# Reading a designed minibinder interface on CopC

The target is the copper resistance protein CopC from Hyphomicrobiales: MMKQVMMAGLIAGLLTGAARAHGETRMTTPADGATLDSAPETIELRFAEPSRVLNVQMAHRAGGANHTAKLDLPTRAPVETLVLEPDFMGAGAYRFSYRALGTDGHVMTGSFSFTVSGE

The starting design is a 70-residue minibinder: MDPEDMSPDDLLIALQDLAMKFDGSGKKRDKKAVKRARRLLKVLKRKIAGEPENKEAFENAYDFFKKKLQ

A model of the two together, with the target as the first chain:
């Protein structure tokens, strides 16, 4: 129900990327829904089990303009943690969407978002 | 794009996208989409040999999508 409003990740600031329910993606950094003063140097995806990341897309929106880019992946091996260095395009809203293949053969789709405030 | 020119990763993405269309339509299955998915799956099976680090995962994915298309 909505009662779990969950909480809704509103426990902001407690821990980075509060774990998703048991499953494929355990945590992201920055946390989904975060607001940052500046773009981070890296983003991090932690999976519940070693996973082969198939793709990662970055979408950036600022001032009515939208831009998407496919990120280069540093490895094709299964990983529990994937660290990427996106080419951030300044302030605005960012959404990262990804797909990963688990050992059980399921392709997971996930996303997280954060905002980089200006100046 | 010709499935033979696609990476195993892109084949899985395409298969997932096609499978989502079947699940979301609620209508009879699009024969063209099913034919495409079966072709993608056949090519994926042949390319698994090139993925020794991930062989089990790719074989399990193949089985998953094969069952979805039955």

The site is a patch of CopC strands carrying Arg52, Leu54, Asn55, Arg99, Leu101, Gly105, His106, Val107 and Thr109, along with loop residues such as Arg76 and Thr103. The binder meets it mainly through helices 1 and 3. All structures and outcomes here are computed, so experiments might tell a different story.

Each step mutates the binder and is compared with the incumbent, the best design so far.

## 1. Position 57

What happens when A57E puts an acid on helix 3? Computed binding goes down. Glu57 lies against the target's Leu101 and Thr103, as alanine did, but finds no salt bridge. A charge beside leucine probably sheds water with little in return, and Ala57 stays.

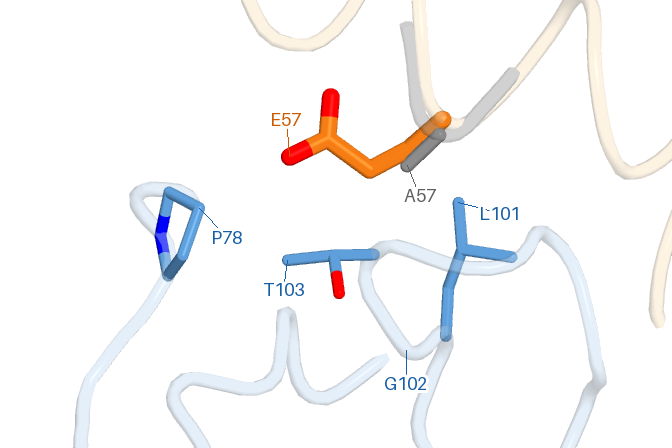
A57E near Leu101 and Thr103, with the old side chain gray, the new one orange and target residues blue. Throughout, dashed lines are the polar contacts of just the one model drawn; the text counts only contacts that most of the models share.

## 2. Positions 56 and 61

How do E56T and A61N fare together on helix 3? The calculation strongly disfavors them, and the binder cannot be placed reliably. Glu56 only grazed the target's Thr103, whereas Ala61 sat against its Gly105. Asparagine may crowd that close approach to the backbone, though the pair leaves the cause open. Neither is kept.

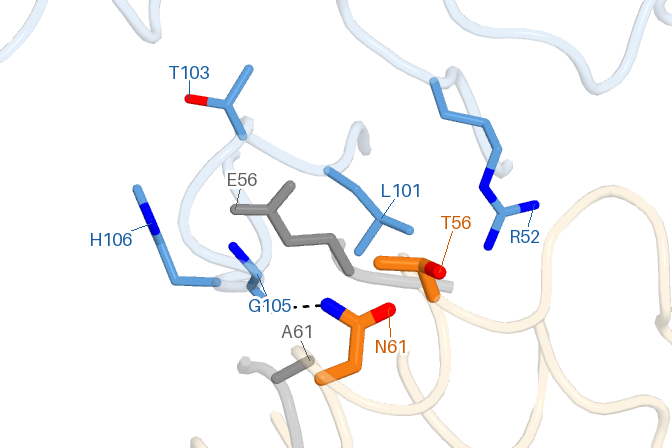
A61N and E56T, shown with the target's Leu101, Thr103 and Gly105.

## 3. Positions 12 and 53

What about L12F on helix 1 with E53Q in a loop? This variant is expected to be a much weaker binder, with no dependable bound arrangement. Leu12 rested on the target's Leu54 and Leu101, while Glu53 merely brushed Arg76 and Ala77. A rigid ring might fit the leucines badly, but either mutation could be responsible. Both are dropped.

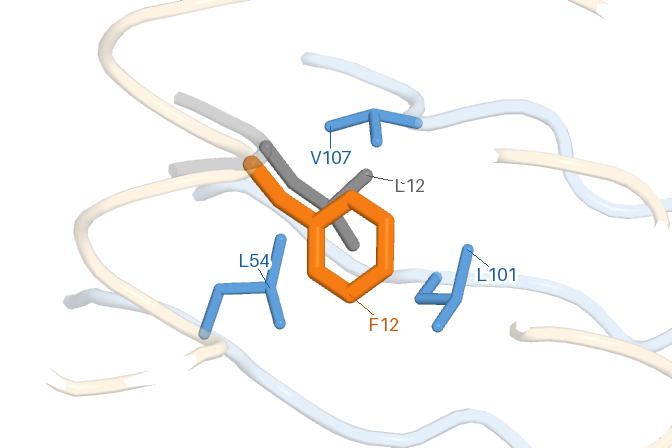
L12F beside the target's Leu54, Leu101 and Val107.

## 4. Positions 57 and 58

Does the site take to A57D with F58Y? Computed binding falls sharply, and the docking becomes uncertain. Ala57 and Phe58 both touched the target's Leu101, and each mutation brings polar oxygen toward that greasy side chain. This may be the trouble, although their shares cannot be separated. The incumbent stands.

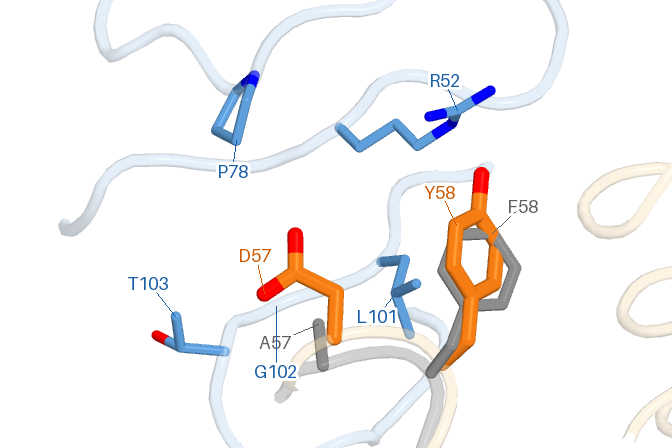
A57D and F58Y laid onto the earlier design's pose, near the target's Arg52, Leu101 and Thr103.

## 5. Position 56

What does E56Y do? Predicted binding stays about the same. Tyrosine, like glutamate, only skims the target's Thr103. Trading a charge for a ring to so little effect suggests that this position lies at the rim of the interface. Glu56 remains.

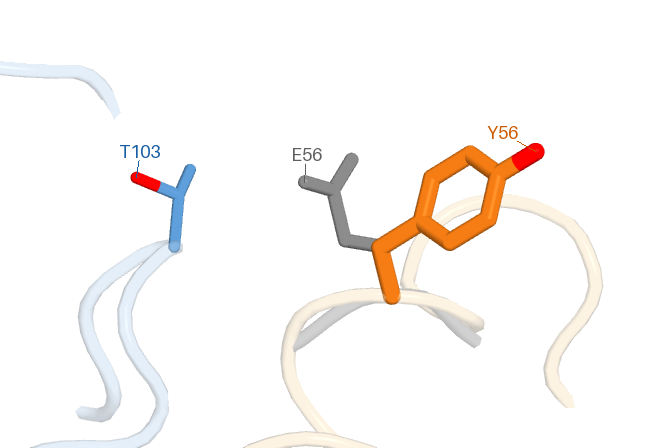
E56Y next to the target's Thr103.

## 6. Position 12

How does methionine compare with leucine in L12M? The mutation is predicted to diminish binding. Met12 keeps contact with the target's Leu54 but loses Leu101. The binder's Asn54 gains a hydrogen bond to the backbone of target Arg76, apparently without making up the loss. Branched leucine seems to fit this spot better, and it stays.

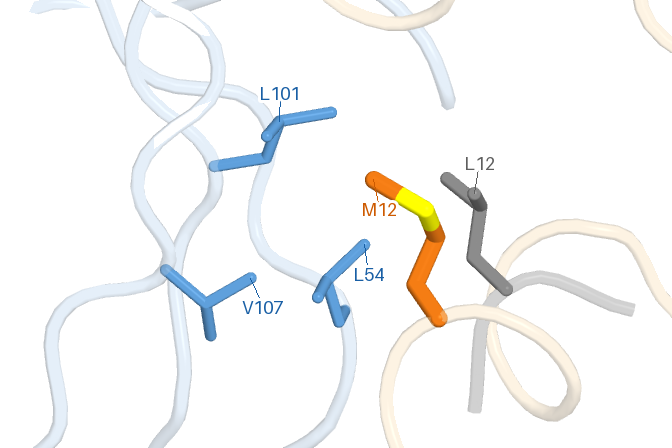
L12M with the target's Leu54, Leu101 and Val107.

## 7. Positions 16 and 64

Where do Q16Y and F64H lead? The pair is disfavored by the calculation. Gln16 hydrogen-bonded to the target's Arg99, Thr109 and Val107 backbone, while Tyr16 only leans on Val107. His64 hardly reaches the target's His106, which Phe64 lay against. Both positions lose contact, so neither can be singled out, and both revert.

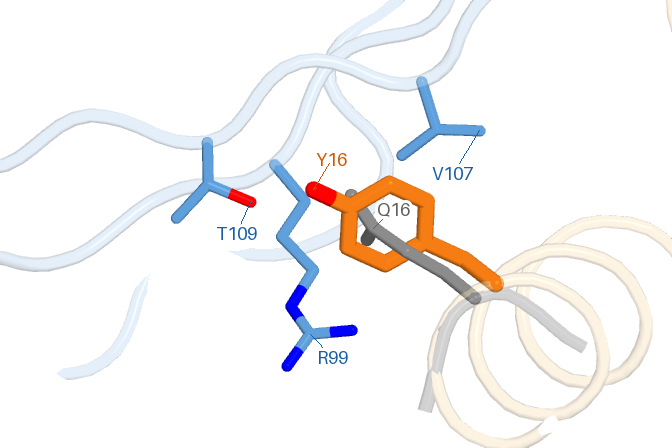
Q16Y among the target's Arg99, Val107 and Thr109.

## 8. Position 57

What follows from the larger nonpolar side chain of A57L? Computed binding goes up. Leu57 retains the target's Leu101 and Thr103 and also reaches Arg52. Nearby, the binder's Ala61 meets Leu101 and its Phe64 meets Gly105, although Leu12 loses both target leucines and Glu51 loses its salt bridge to Arg52. Leucine plausibly covers more surface than alanine without glutamate's cost of burying charge. A57L joins the incumbent.

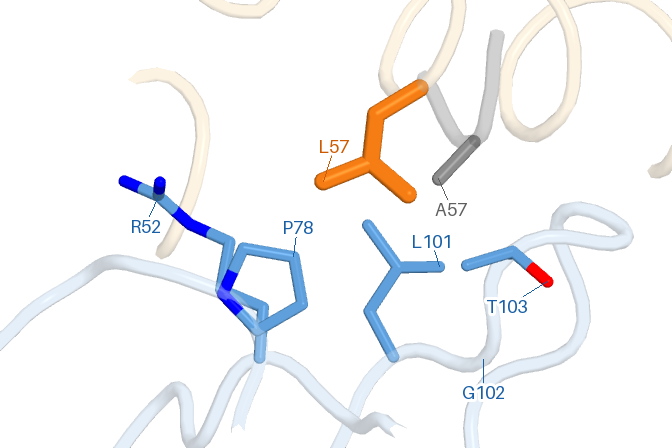
A57L beside the target's Arg52, Leu101 and Thr103.

## 9. Position 58

What difference does the hydroxyl of F58Y make on its own? The result is expected to be a weaker binder. Tyr58 hydrogen-bonds to the target's Arg52 and Arg76 but gives up phenylalanine's contact with Leu101. The binder's Asp9 also loses a salt bridge to Arg76. New hydrogen bonds may be worth less than what they displace, and Phe58 stays.

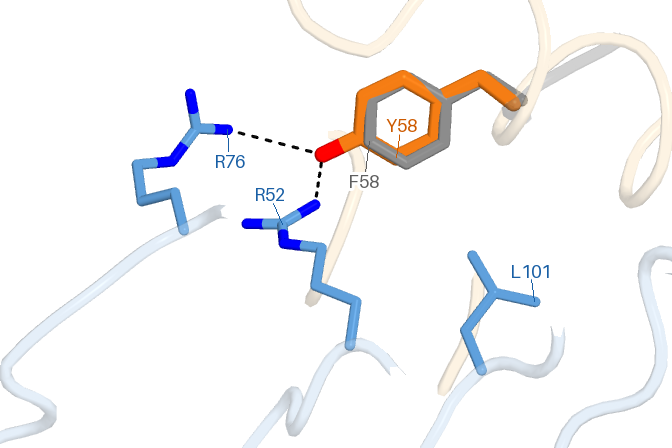
F58Y with the target's Arg52, Arg76 and Leu101.

## 10. Position 64

And the same swap further along helix 3, F64Y? Computed binding is essentially unchanged. Either ring lies against the target's Gly105 and His106, and the hydroxyl finds no partner. The binder's Leu12 regains the target's Leu54 with no clear benefit, so the incumbent holds.

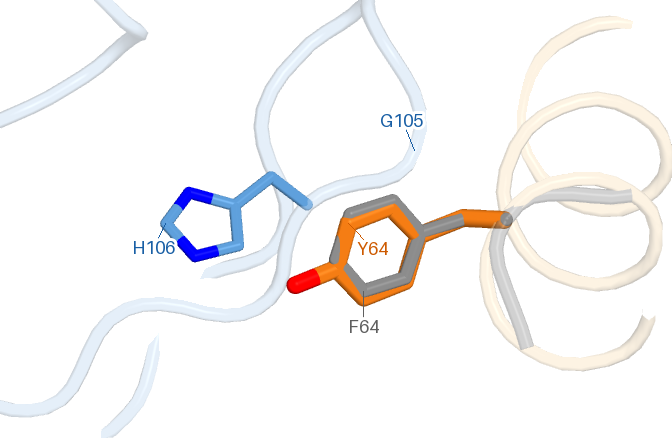
F64Y near the target's Gly105 and His106.

## 11. Position 57

How does a long, positive side chain do in L57R? It is predicted to diminish binding severely, and no trustworthy complex emerges. Leu57 sat among the target's Arg52, Leu101 and Thr103, where arginine would probably face both a like charge and a nonpolar surface. Neither sign of charge has suited this position, and Leu57 remains.

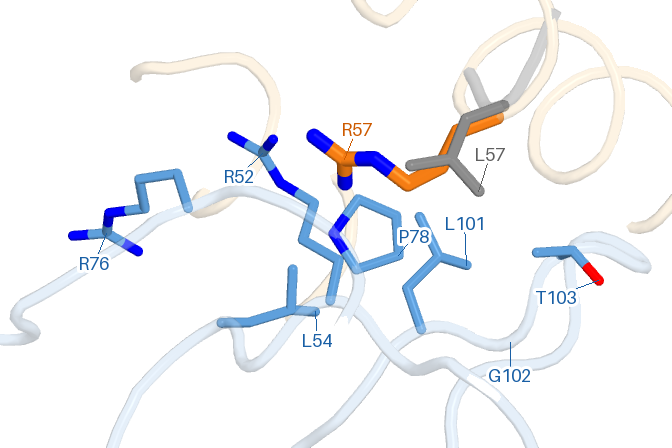
L57R laid onto the earlier design's pose, near the target's Arg52, Arg76, Leu101 and Thr103.

## 12. Position 61

What comes of A61Y? The calculation heavily disfavors it and cannot settle on a binding position. Ala61 nestled against the target's Leu101 and Gly105. Glycine lets a helix come very close, likely leaving too little room for a ring. Alanine is retained.

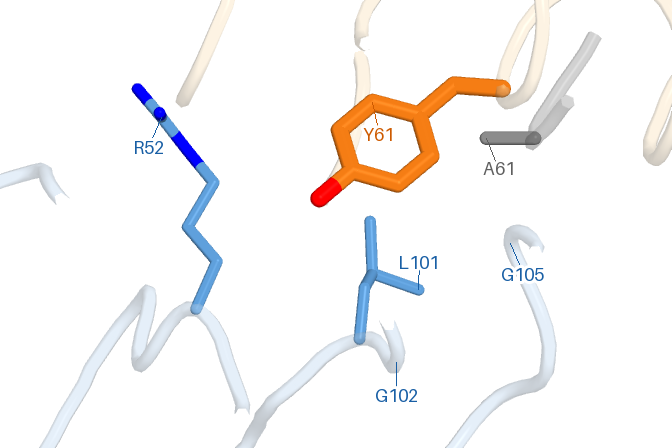
A61Y by the target's Leu101, Gly102 and Gly105.

## 13. Position 64

What if F64V trades the ring for a small branched side chain? This is predicted to boost binding. Val64 touches the same target residues as before, Gly105 and His106, so the contacts do not explain the gain. They do suggest that a ring is unnecessary here. F64V is carried forward.

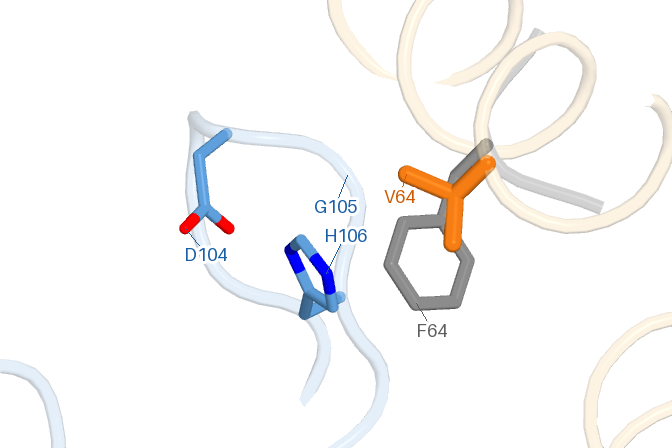
F64V with the target's Asp104, Gly105 and His106.

## 14. Position 13

How does I13D play out on helix 1? Computed binding holds level. Isoleucine lay against the target's Leu54, Asn55 and Arg99. Aspartate instead hydrogen-bonds to Asn55 and forms a salt bridge with Arg99, keeping the backbone hydrogen bond to that arginine. Meanwhile the binder's Gln16 loses its hydrogen bonds. Gains and losses appear to cancel, and the mutation is set aside.

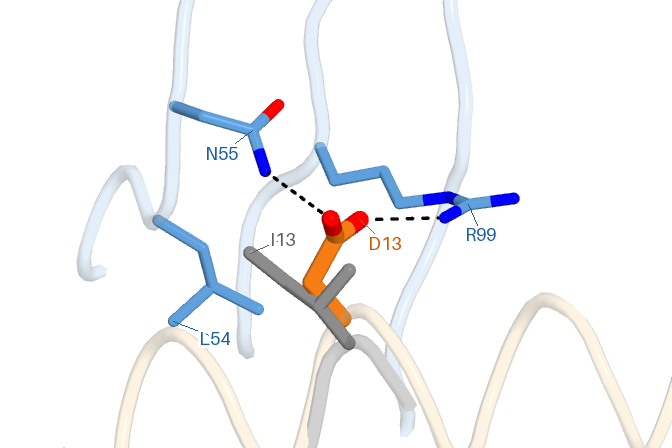
I13D beside the target's Leu54, Asn55 and Arg99.

## 15. Positions 13 and 20

What happens when I13D is paired with M20E? The variant is expected to be a stronger binder. Asp13 behaves as before, and Gln16 again loses its hydrogen bonds. Where Met20 had no lasting contact, Glu20 forms a salt bridge with the target's Arg99 and a hydrogen bond to Thr109.

Because I13D alone was neutral, the gain points to M20E, at least in the presence of Asp13. Both mutations enter the incumbent.

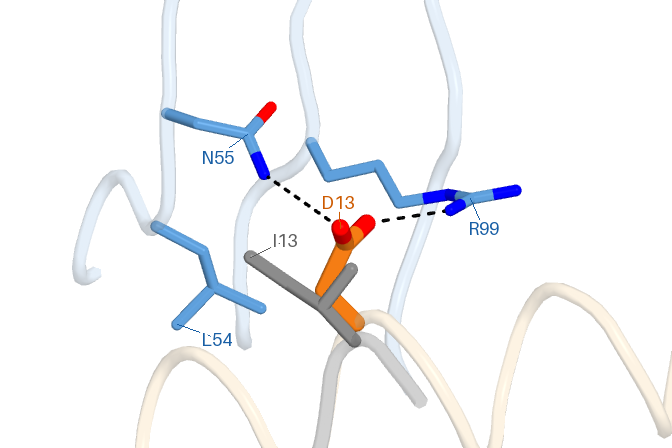
I13D with the target's Leu54, Asn55 and Arg99.

## 16. Position 16

Does shortening the side chain with Q16T matter? Predicted binding hardly moves. Threonine touches the target's Arg99 and Val107, as glutamine now does. A few contacts elsewhere lapse, including the hydrogen bond from the binder's Glu20 to target Thr109, at no evident cost. Gln16 stays, though its amide seems dispensable in this design.

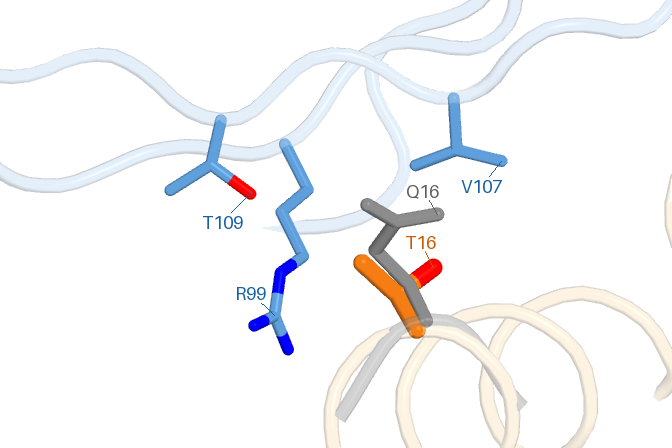
Q16T near the target's Arg99, Val107 and Thr109.

## 17. Position 16

What about Q16F at the same spot? Computed binding drops steeply. Phe16 keeps the target's Arg99 and Val107 and extends to Thr109, but the binder's Glu20 loses both its salt bridge and its hydrogen bond. The ring probably intrudes on the space Glu20 needs. Touching more of the target need not help, and the mutation is rejected.

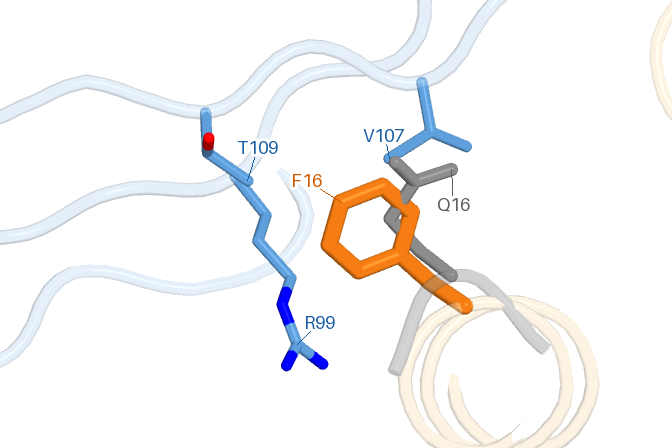
Q16F against the target's Arg99, Val107 and Thr109.

## 18. Positions 20 and 61

How do two conservative mutations, E20D and A61S, add up? Together they are predicted to diminish binding. The shorter Asp20 still pairs with the target's Arg99 but misses Thr109. Ser61 gains a hydrogen bond to the backbone of target Gly105 while losing Leu101. Either change could account for the decline, and neither is adopted.

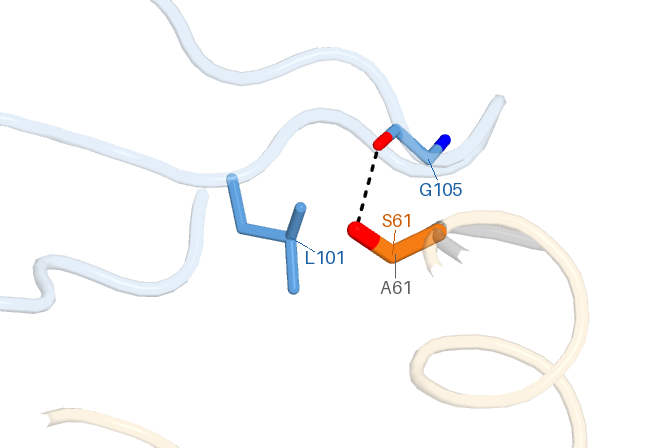
A61S beside the target's Leu101 and Gly105.

## 19. Positions 10 and 61

What is the effect of D10G with A61T? The calculation strongly disfavors the pair, leaving the binder's placement in doubt. Asp10 scarcely touched the target's Lys70, but glycine can destabilize a helix. Branched threonine may also crowd the target's Leu101 and Gly105, where alanine fitted. The two effects cannot be told apart, and the incumbent is unchanged.

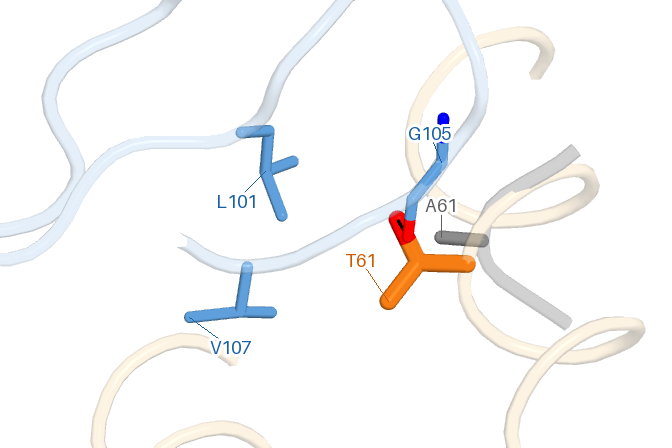
A61T with the target's Leu101, Gly105 and Val107.

## The final design

The best design overall comes from step 15 and carries I13D, M20E, A57L and F64V: MDPEDMSPDDLLDALQDLAEKFDGSGKKRDKKAVKRARRLLKVLKRKIAGEPENKELFENAYDVFKKKLQ

It is expected to be a much stronger binder than the start, and its interface is predicted with confidence.

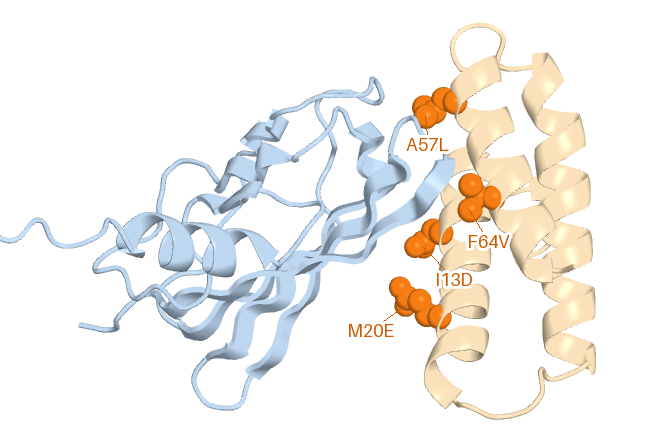
The whole final complex, with the target pale blue, the binder pale orange and the side chains that differ from the start as orange spheres.

## What CopC wants from a binder

On helix 1, the predictions favor acids facing the target's arginines. Asp9 pairs with Arg52 and Arg76, while Asp13, Asp17 and Glu20 gather around Arg99. Glutamate at 20 has the best support, though it was tried only with Asp13, which alone does no better than isoleucine. Position 12 prefers leucine to methionine against the target's Leu54. Position 16 accepts glutamine or threonine, but both variants with a ring there lose ground.

On helix 3, the predictions favor nonpolar side chains of the right size. Leu57, Phe58 and Ala61 surround the target's Leu101, and valine is preferred at 64, beside Gly105 and His106. Avoid charge at 57, a hydroxyl on the ring at 58 and bulk at 61. Every replacement of Ala61 came with lower computed binding, although only tyrosine was tried alone. Position 56, at the rim, appears to leave more freedom.